Biochemist: The target is holo-[acyl-carrier-protein] synthase from Thiotrichales: MIIGIGVDIAKVSRFEKVLERHGERFVERILHPNEQNRYQTHGQPLSFFAKRYAAKEALSKALGTGIAKGVNFNEIEVRQDENGRPFLVLHESTLEVANKLGVKNLFLSLSDEQEYAIANVVLEG

The starting nanobody binder, numbered sequentially, is: QVQLVESGGGLVQAGGSLRLSCAASGYTSSIKKIGWFRQAPGKEREGVAAMRWDGSNPLYADSVKGRFTISRDKGKNTVYLQMDSLKPEDTATYYCAALRYALSVSVVKHWGQGTQVTVSS

The predicted pose of the binder on its target:
Amino acid sequence: MIIGIGVDIAKVSRFEKVLERHGERFVERILHPNEQNRYQTHGQPLSFFAKRYAAKEALSKALGTGIAKGVNFNEIEVRQDENGRPFLVLHESTLEVANKLGVKNLFLSLSDEQEYAIANVVLEG
Amino acid sequence: QVQLVESGGGLVQAGGSLRLSCAASGYTSSIKKIGWFRQAPGKEREGVAAMRWDGSNPLYADSVKGRFTISRDKGKNTVYLQMDSLKPEDTATYYCAALRYALSVSVVKHWGQGTQVTVSS
Repeated sequence: MIIGIGVDIAKVSRFEKVLERHGERFVERILHPNEQNRYQTHGQPLSFFAKRYAAKEALSKALGTGIAKGVNFNEIEVRQDENGRPFLVLHESTLEVANKLGVKNLFLSLSDEQEYAIANVVLEG
Repeated sequence: QVQLVESGGGLVQAGGSLRLSCAASGYTSSIKKIGWFRQAPGKEREGVAAMRWDGSNPLYADSVKGRFTISRDKGKNTVYLQMDSLKPEDTATYYCAALRYALSVSVVKHWGQGTQVTVSS
């Protein structure tokens, strides 16, 4: 049973000034620690960041909460499988919120074009 | 404007050590992050190490972690890369670079001209 769906589009350039000015603090607020390590040495760090931001916003929309009420950006991890396919891992209070809603499976699709990153999230019970 | 000039490259045997220097001049107050990149023949330029301009928060590529140390002389606007336990695979042109926010070629603001490091077996 589908519990929720969320989509988000993030303009990649939106993050450039804030990453330059507030870099490490902003990254710590948005990215899970495992994503922070990947971000720092990624070939395209701006696009990497934008895709993760879009994914986390899409998840928060699928949960129906936004980034609020126990749902936090840095508790949502975008991980990759052996084939490079992205998937979501939830942590701490964000995981608890998903569990209370009866979420059993999370599905993520990411796409980007030079200027935009798009994320779709489907939650299944 | 910012100028970055590397020195200290050379030929060294495997297992040896070498220390690279990067002298920064010009508008150095604009530098937020500083780092080292390298490019081996036939390969893409890759990040090696970085830190904040104030010398804090060093970051290393996995391939050099534990062997290389980035540091700064606070009085001289000079950044160092101490390279220990060198391997033939470390052979490359090494570049000093001012970074915008990450250890990535795509966000380099200013490049140095490079210094050659050759590690022989």

Structural biologist: Every structure and effect here comes from comparing computed predictions, not from measurement.

Biochemist: The first step edits the binder's arginine 52 to tyrosine and serine 104 to asparagine. What happens?

Structural biologist: Arg52, in CDR2, forms a salt bridge with target Glu24. Ser104, in CDR3, hydrogen-bonds to the target's loop backbone at His42 and Gly43 and rests against Pro45. The pair is predicted to destabilize the complex greatly. No reliable pose emerges, and neither edit can be singled out yet.

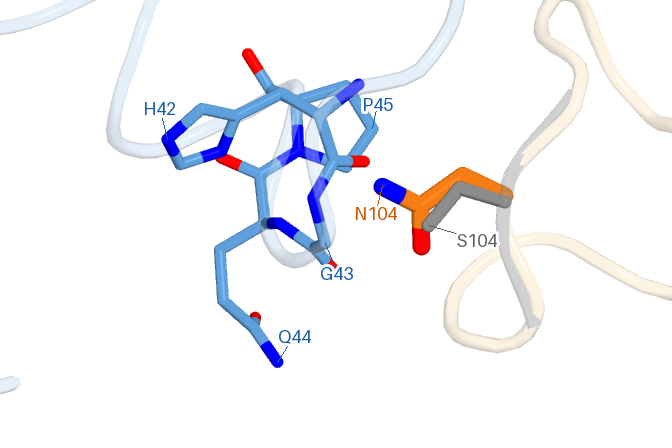
Serine 104 to asparagine, overlaid on the earlier pose near His42, Gly43 and Pro45, with the old side chain gray, the new orange and the target blue. The close-ups each come from a single predicted structure, whose polar contacts are dashed; the text follows the consensus of the predictions, so the two can differ.

Biochemist: And serine 104 to asparagine alone?

Structural biologist: Replacing that same loop-binding serine is far inferior by the score. The pose is again uncertain; perhaps the larger amide fits poorly against the loop.

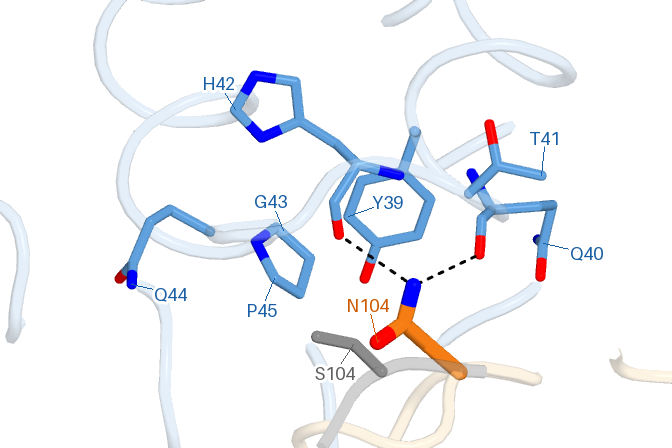
Serine 104 to asparagine beside target His42, Gly43 and Pro45.

Biochemist: What about arginine 52 to leucine, arginine 100 to tyrosine and tyrosine 101 to phenylalanine?

Structural biologist: Arg52 pairs with target Glu24. In CDR3, Arg100 pairs with target Glu16 and Glu20, while Tyr101 lies against Leu19, Glu20 and Pro45. This step is inferior by the score. Phe101 reaches further hydrophobic target residues, including Val27 and Phe49, but Leu52 only grazes Glu24 and Tyr100 lies uncharged against Leu19 and Glu20. Lost salt bridges and hydrogen bonds may outweigh the added packing.

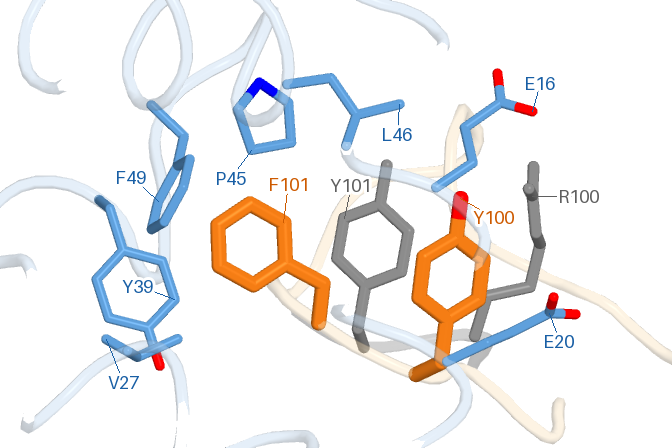
Tyrosine 101 to phenylalanine and arginine 100 to tyrosine near target Glu20, Val27 and Phe49.

Biochemist: Arginine 100 to glutamine, with tyrosine 101 to valine?

Structural biologist: These replace the partner of target Glu16 and Glu20 and the ring on Leu19 and Pro45. They are predicted to destabilize the complex severely. The binder has no dependable placement, plausibly because charge and bulk disappear together.

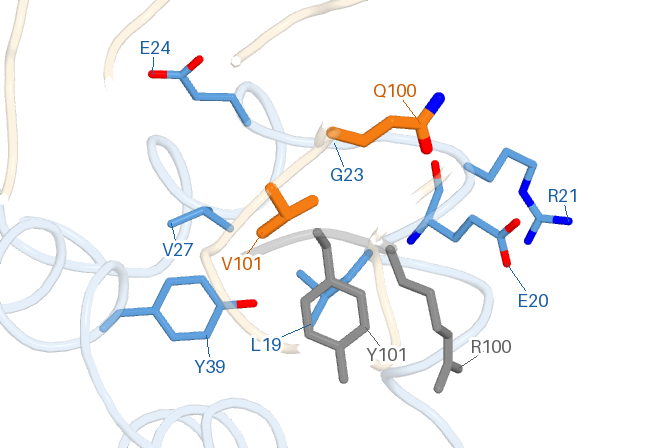
Tyrosine 101 to valine and arginine 100 to glutamine near target Leu19 and Glu20.

Biochemist: Asparagine 57 to glycine, with alanine 102 to asparagine?

Structural biologist: Asn57, in CDR2, hydrogen-bonds to target Glu24; Ala102 nestles against Tyr39, Gln40 and Pro45. The pair is predicted to stabilize the complex, and both edits enter the working design. Gly57 hardly reaches Glu24, but Asn102 keeps alanine's packing and adds hydrogen bonds to the target backbone at Tyr39 and His42, a possible source of the gain.

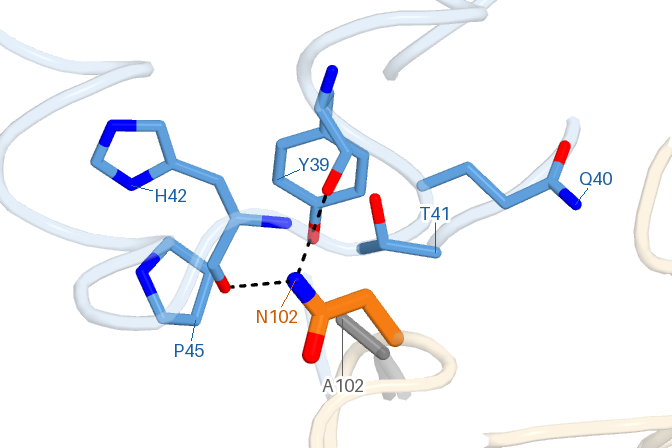
Alanine 102 to asparagine beside target Tyr39, Gln40 and His42.

Biochemist: Then asparagine 102 to alanine, with valine 107 to serine?

Structural biologist: Asn102 makes those backbone bonds, and Val107, in CDR3, touches target Pro45. By the score, the variant is inferior. Ala102 only packs and Ser107 has no lasting contact, so either loss could matter.

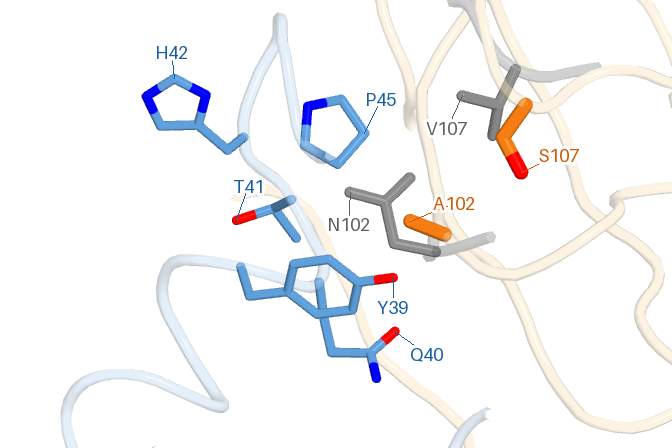
Asparagine 102 to alanine and valine 107 to serine near target Tyr39, His42 and Pro45.

Biochemist: Arginine 52 to tyrosine, with tyrosine 101 to valine?

Structural biologist: Arg52 pairs with target Glu24, though close to the like-charged Arg25. Tyr101 now covers target Glu16, Leu19, Glu20, Pro45 and Leu46. The predicted destabilization is large. No trustworthy pose results; valine may be too small for that surface, but its effect isn't isolated.

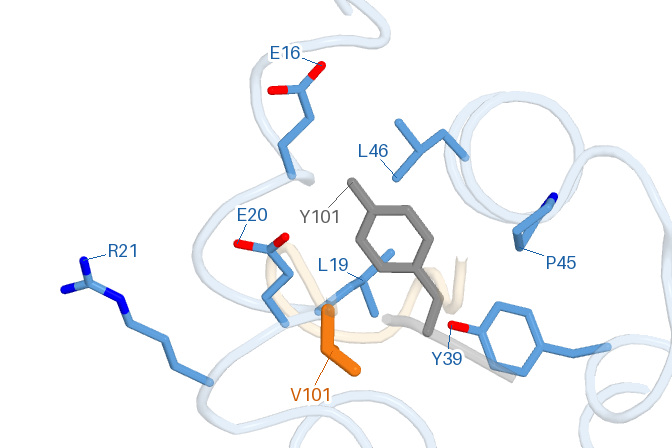
Tyrosine 101 to valine, overlaid on the earlier pose near target Leu19, Pro45 and Leu46.

Biochemist: How does serine 104 to asparagine fare in this working design?

Structural biologist: Here Ser104 only brushes the target from Gln40 to Gly43. The edit is inferior by the score. Asn104 bonds to target Thr41's backbone and packs along the loop, so the contacts don't explain the decline.

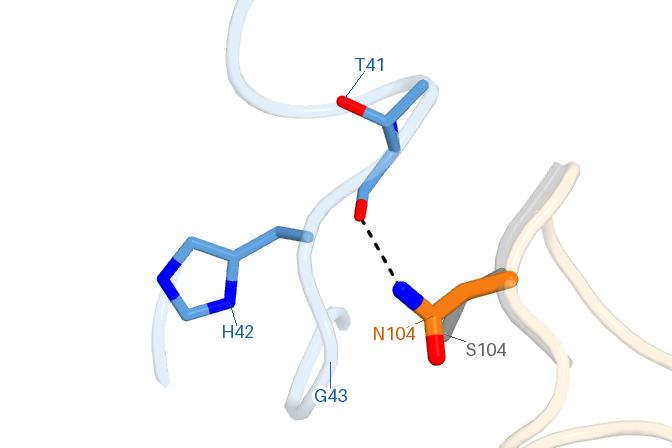
Serine 104 to asparagine beside target Thr41, His42 and Gly43.

Biochemist: And asparagine 102 to alanine by itself?

Structural biologist: Asn102 holds the backbone of target Tyr39 and His42. Reverting it is predicted to destabilize the complex. Ala102 still touches Gln40 and Pro45, and binder Ser104 regains its loop bonds, apparently without compensating. This isolates a benefit from asparagine, probably through its amide's hydrogen bonds.

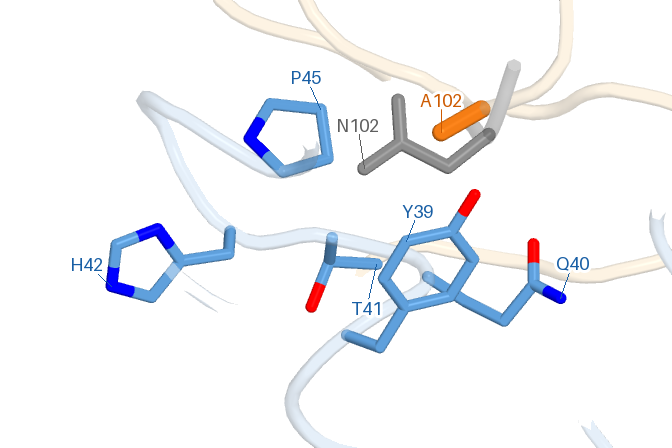
Asparagine 102 to alanine beside target Tyr39, Gln40 and Pro45.

Biochemist: Lysine 33 to arginine, with asparagine 102 to glycine?

Structural biologist: Lys33, in CDR1, forms a salt bridge with target Glu24, and Asn102 has those backbone bonds. The result is far inferior by the score. The pose is unresolved, though glycine would surrender both the side-chain bonds and the packing.

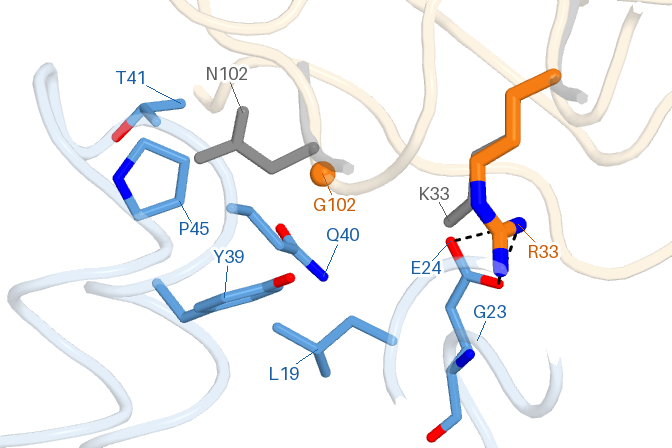
Asparagine 102 to glycine and lysine 33 to arginine near target Glu24, Tyr39 and Gln40.

Biochemist: Lysine 33 to arginine alone?

Structural biologist: Changing just this partner of target Glu24 is superior by the score, so Arg33 joins the working design. It keeps the salt bridge and adds hydrogen bonds to the target backbone at Leu19 and Glu20, probably helped by its broad guanidinium group. That implicates glycine in the previous step.

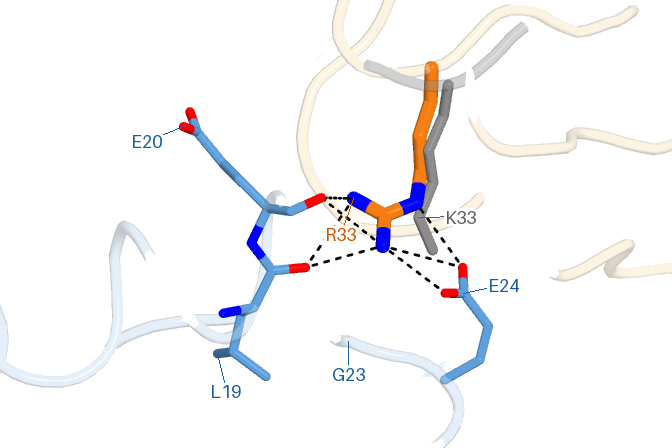
Lysine 33 to arginine beside target Leu19, Glu20 and Glu24.

Biochemist: Arginine 33 to lysine, aspartate 54 to serine and asparagine 102 to alanine?

Structural biologist: Arg33 and Asn102 both grip target backbone; Asp54, in CDR2, has no stable contact. The combination is predicted to destabilize the complex greatly. Lys33 engages target Glu24 and Gln40, Ala102 merely packs and Ser54 stays clear. Undoing both favorable edits likely accounts for it.

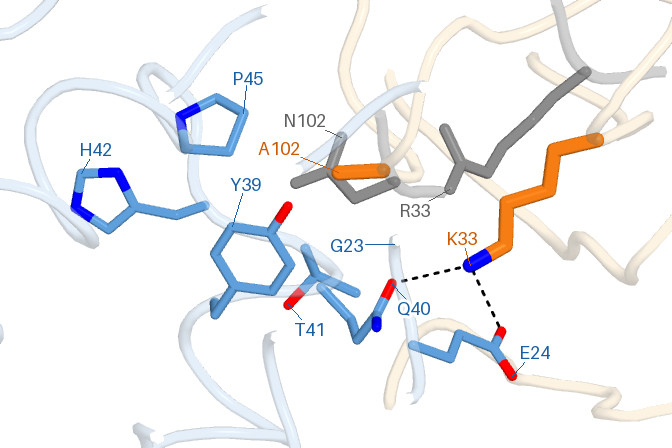
Asparagine 102 to alanine and arginine 33 to lysine near target Glu24, Tyr39 and Gln40.

Biochemist: Tyrosine 101 to asparagine, leucine 103 to isoleucine and serine 104 to leucine?

Structural biologist: Tyr101 spans target Leu19 and Pro45, Leu103 packs and bonds backbone to backbone with Gln40, and Ser104 skims the loop. By the score this is much inferior. With no credible pose, losing the ring is only one possible cause.

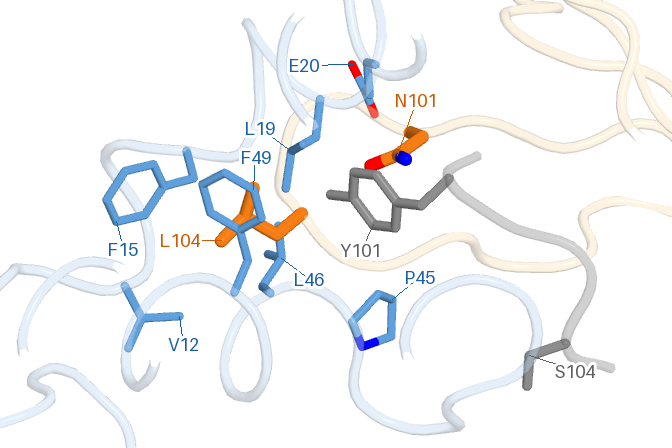
Tyrosine 101 to asparagine and serine 104 to leucine, overlaid on the earlier pose near target Leu19 and Pro45.

Biochemist: Arginine 52 to asparagine, tyrosine 101 to phenylalanine and asparagine 102 to proline?

Structural biologist: The originals supply the salt bridge to target Glu24, the packing around Leu19 and the bonds to Tyr39 and His42. Strong destabilization of the complex is predicted. Placement is uncertain; proline lacks the side-chain amide and may distort CDR3.

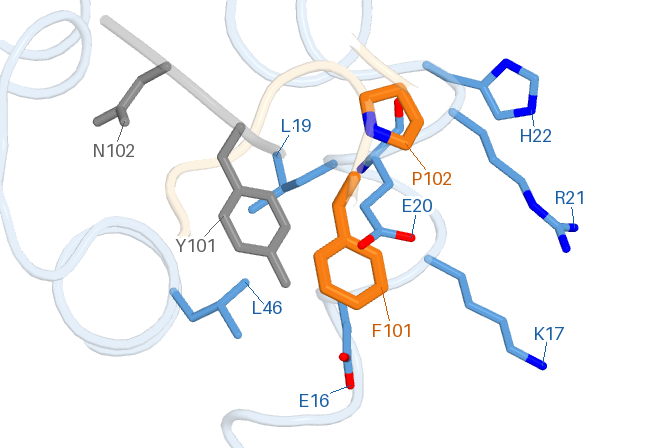
Tyrosine 101 to phenylalanine and asparagine 102 to proline, overlaid on the earlier pose near target Leu19 and Glu20.

Biochemist: Arginine 52 to tyrosine on its own?

Structural biologist: Arg52 still pairs with target Glu24. The edit is far inferior by the score. Tyr52 bonds to target Gly23's backbone instead, and binder Arg33 loses its backbone bonds. In these surroundings, the ring seems not to repay those losses.

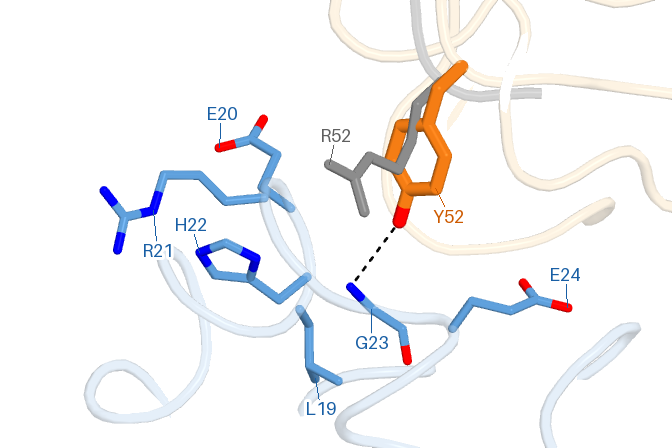
Arginine 52 to tyrosine beside target Gly23 and Glu24.

Biochemist: Leucine 103 to valine?

Structural biologist: Leu103 meets target Gln40 through both backbone and side chain. Shortening it is predicted to destabilize the complex substantially. Val103 keeps the backbone bond but loses the packing, and binder Tyr60 releases Gln40 too, suggesting leucine's reach matters.

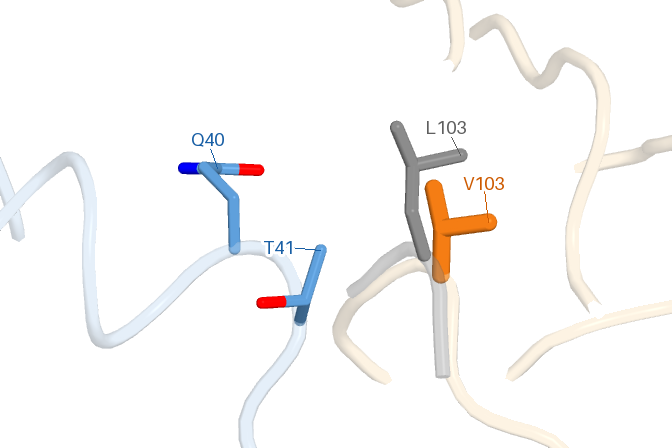
Leucine 103 to valine beside target Gln40 and Thr41.

Biochemist: Tyrosine 101 to aspartate, asparagine 102 to isoleucine and serine 106 to isoleucine?

Structural biologist: Tyr101 lies by target Glu16 and Glu20, while Asn102 and Ser106 bond to target backbone, the latter at Gly43. This step is far inferior by the score. No convincing pose forms. Aspartate could repel the glutamates, and isoleucine side chains cannot hydrogen-bond.

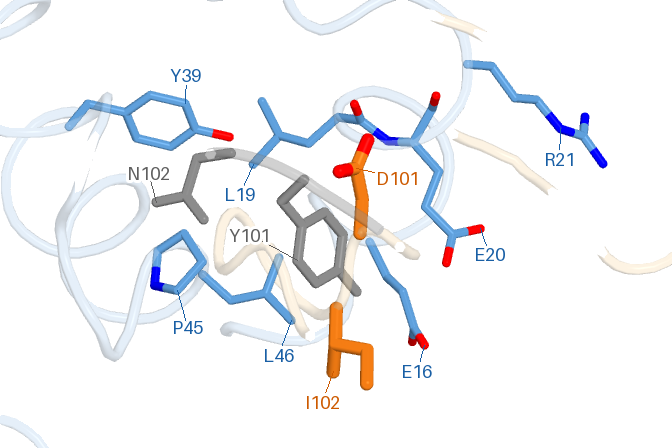
Asparagine 102 to isoleucine and tyrosine 101 to aspartate, overlaid on the earlier pose near target Glu20 and Tyr39.

Biochemist: Arginine 52 to tyrosine, aspartate 54 to serine and valine 107 to threonine?

Structural biologist: Arg52 pairs with target Glu24, Asp54 has no persistent partner and Val107 touches Pro45. Together the edits are predicted to stabilize the complex, and all are kept. Tyr52 lies against Glu24, Ser54 grazes it and Thr107 stays on Pro45. Binder Ser56 now bonds to Glu24, Lys109 pairs with Glu20, and Arg33 switches to Gln40. Removing a negative charge near Glu24 may allow this rearrangement, but no edit earns the credit alone.

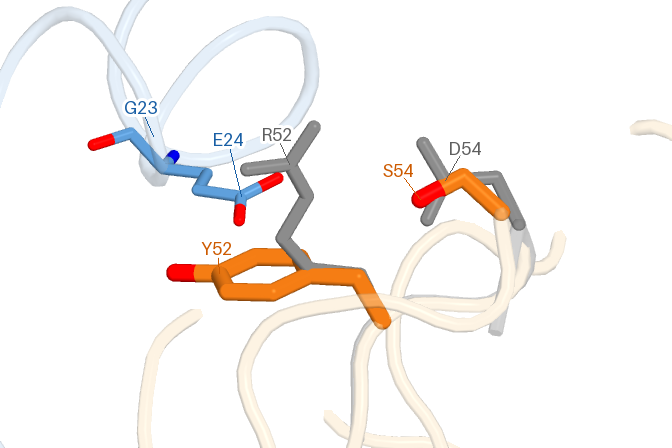
Arginine 52 to tyrosine and aspartate 54 to serine near target Gly23 and Glu24, with the old binder overlaid on the new pose.

Biochemist: Which design is best overall?

Structural biologist: That last one, far superior to the start by the score and confidently modelled: QVQLVESGGGLVQAGGSLRLSCAASGYTSSIKRIGWFRQAPGKEREGVAAMYWSGSGPLYADSVKGRFTISRDKGKNTVYLQMDSLKPEDTATYYCAALRYNLSVSTVKHWGQGTQVTVSS

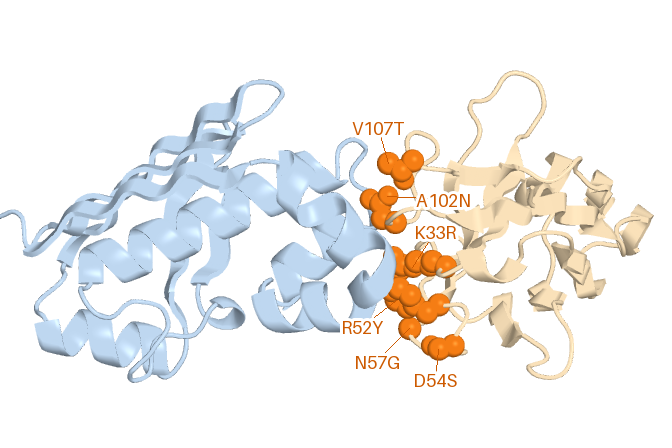
The final complex, target pale blue and binder pale orange, with side chains differing from the start as orange spheres.

Biochemist: What does this target want from a binder?

Structural biologist: The predictions favor an interface carried by CDR3: positive Arg100 and Lys109 at target Glu20, a large Tyr101 ring across Leu19, Pro45 and Leu46, Asn102's amide on the Tyr39 and His42 backbone, and Leu103's full length against Gln40. Small polar Ser106 meets target Gly43, and valine or threonine at 107 covers Pro45. Outside CDR3, they favor arginine over lysine at 33, and Tyr52 and Ser56 around target Glu24.

They disfavor shrinking binder residues 102 or 103, asparagine at 104, and Tyr52 without its accompanying edits. Small or acidic residues at 101 also look unfavorable, though they appear only in combinations.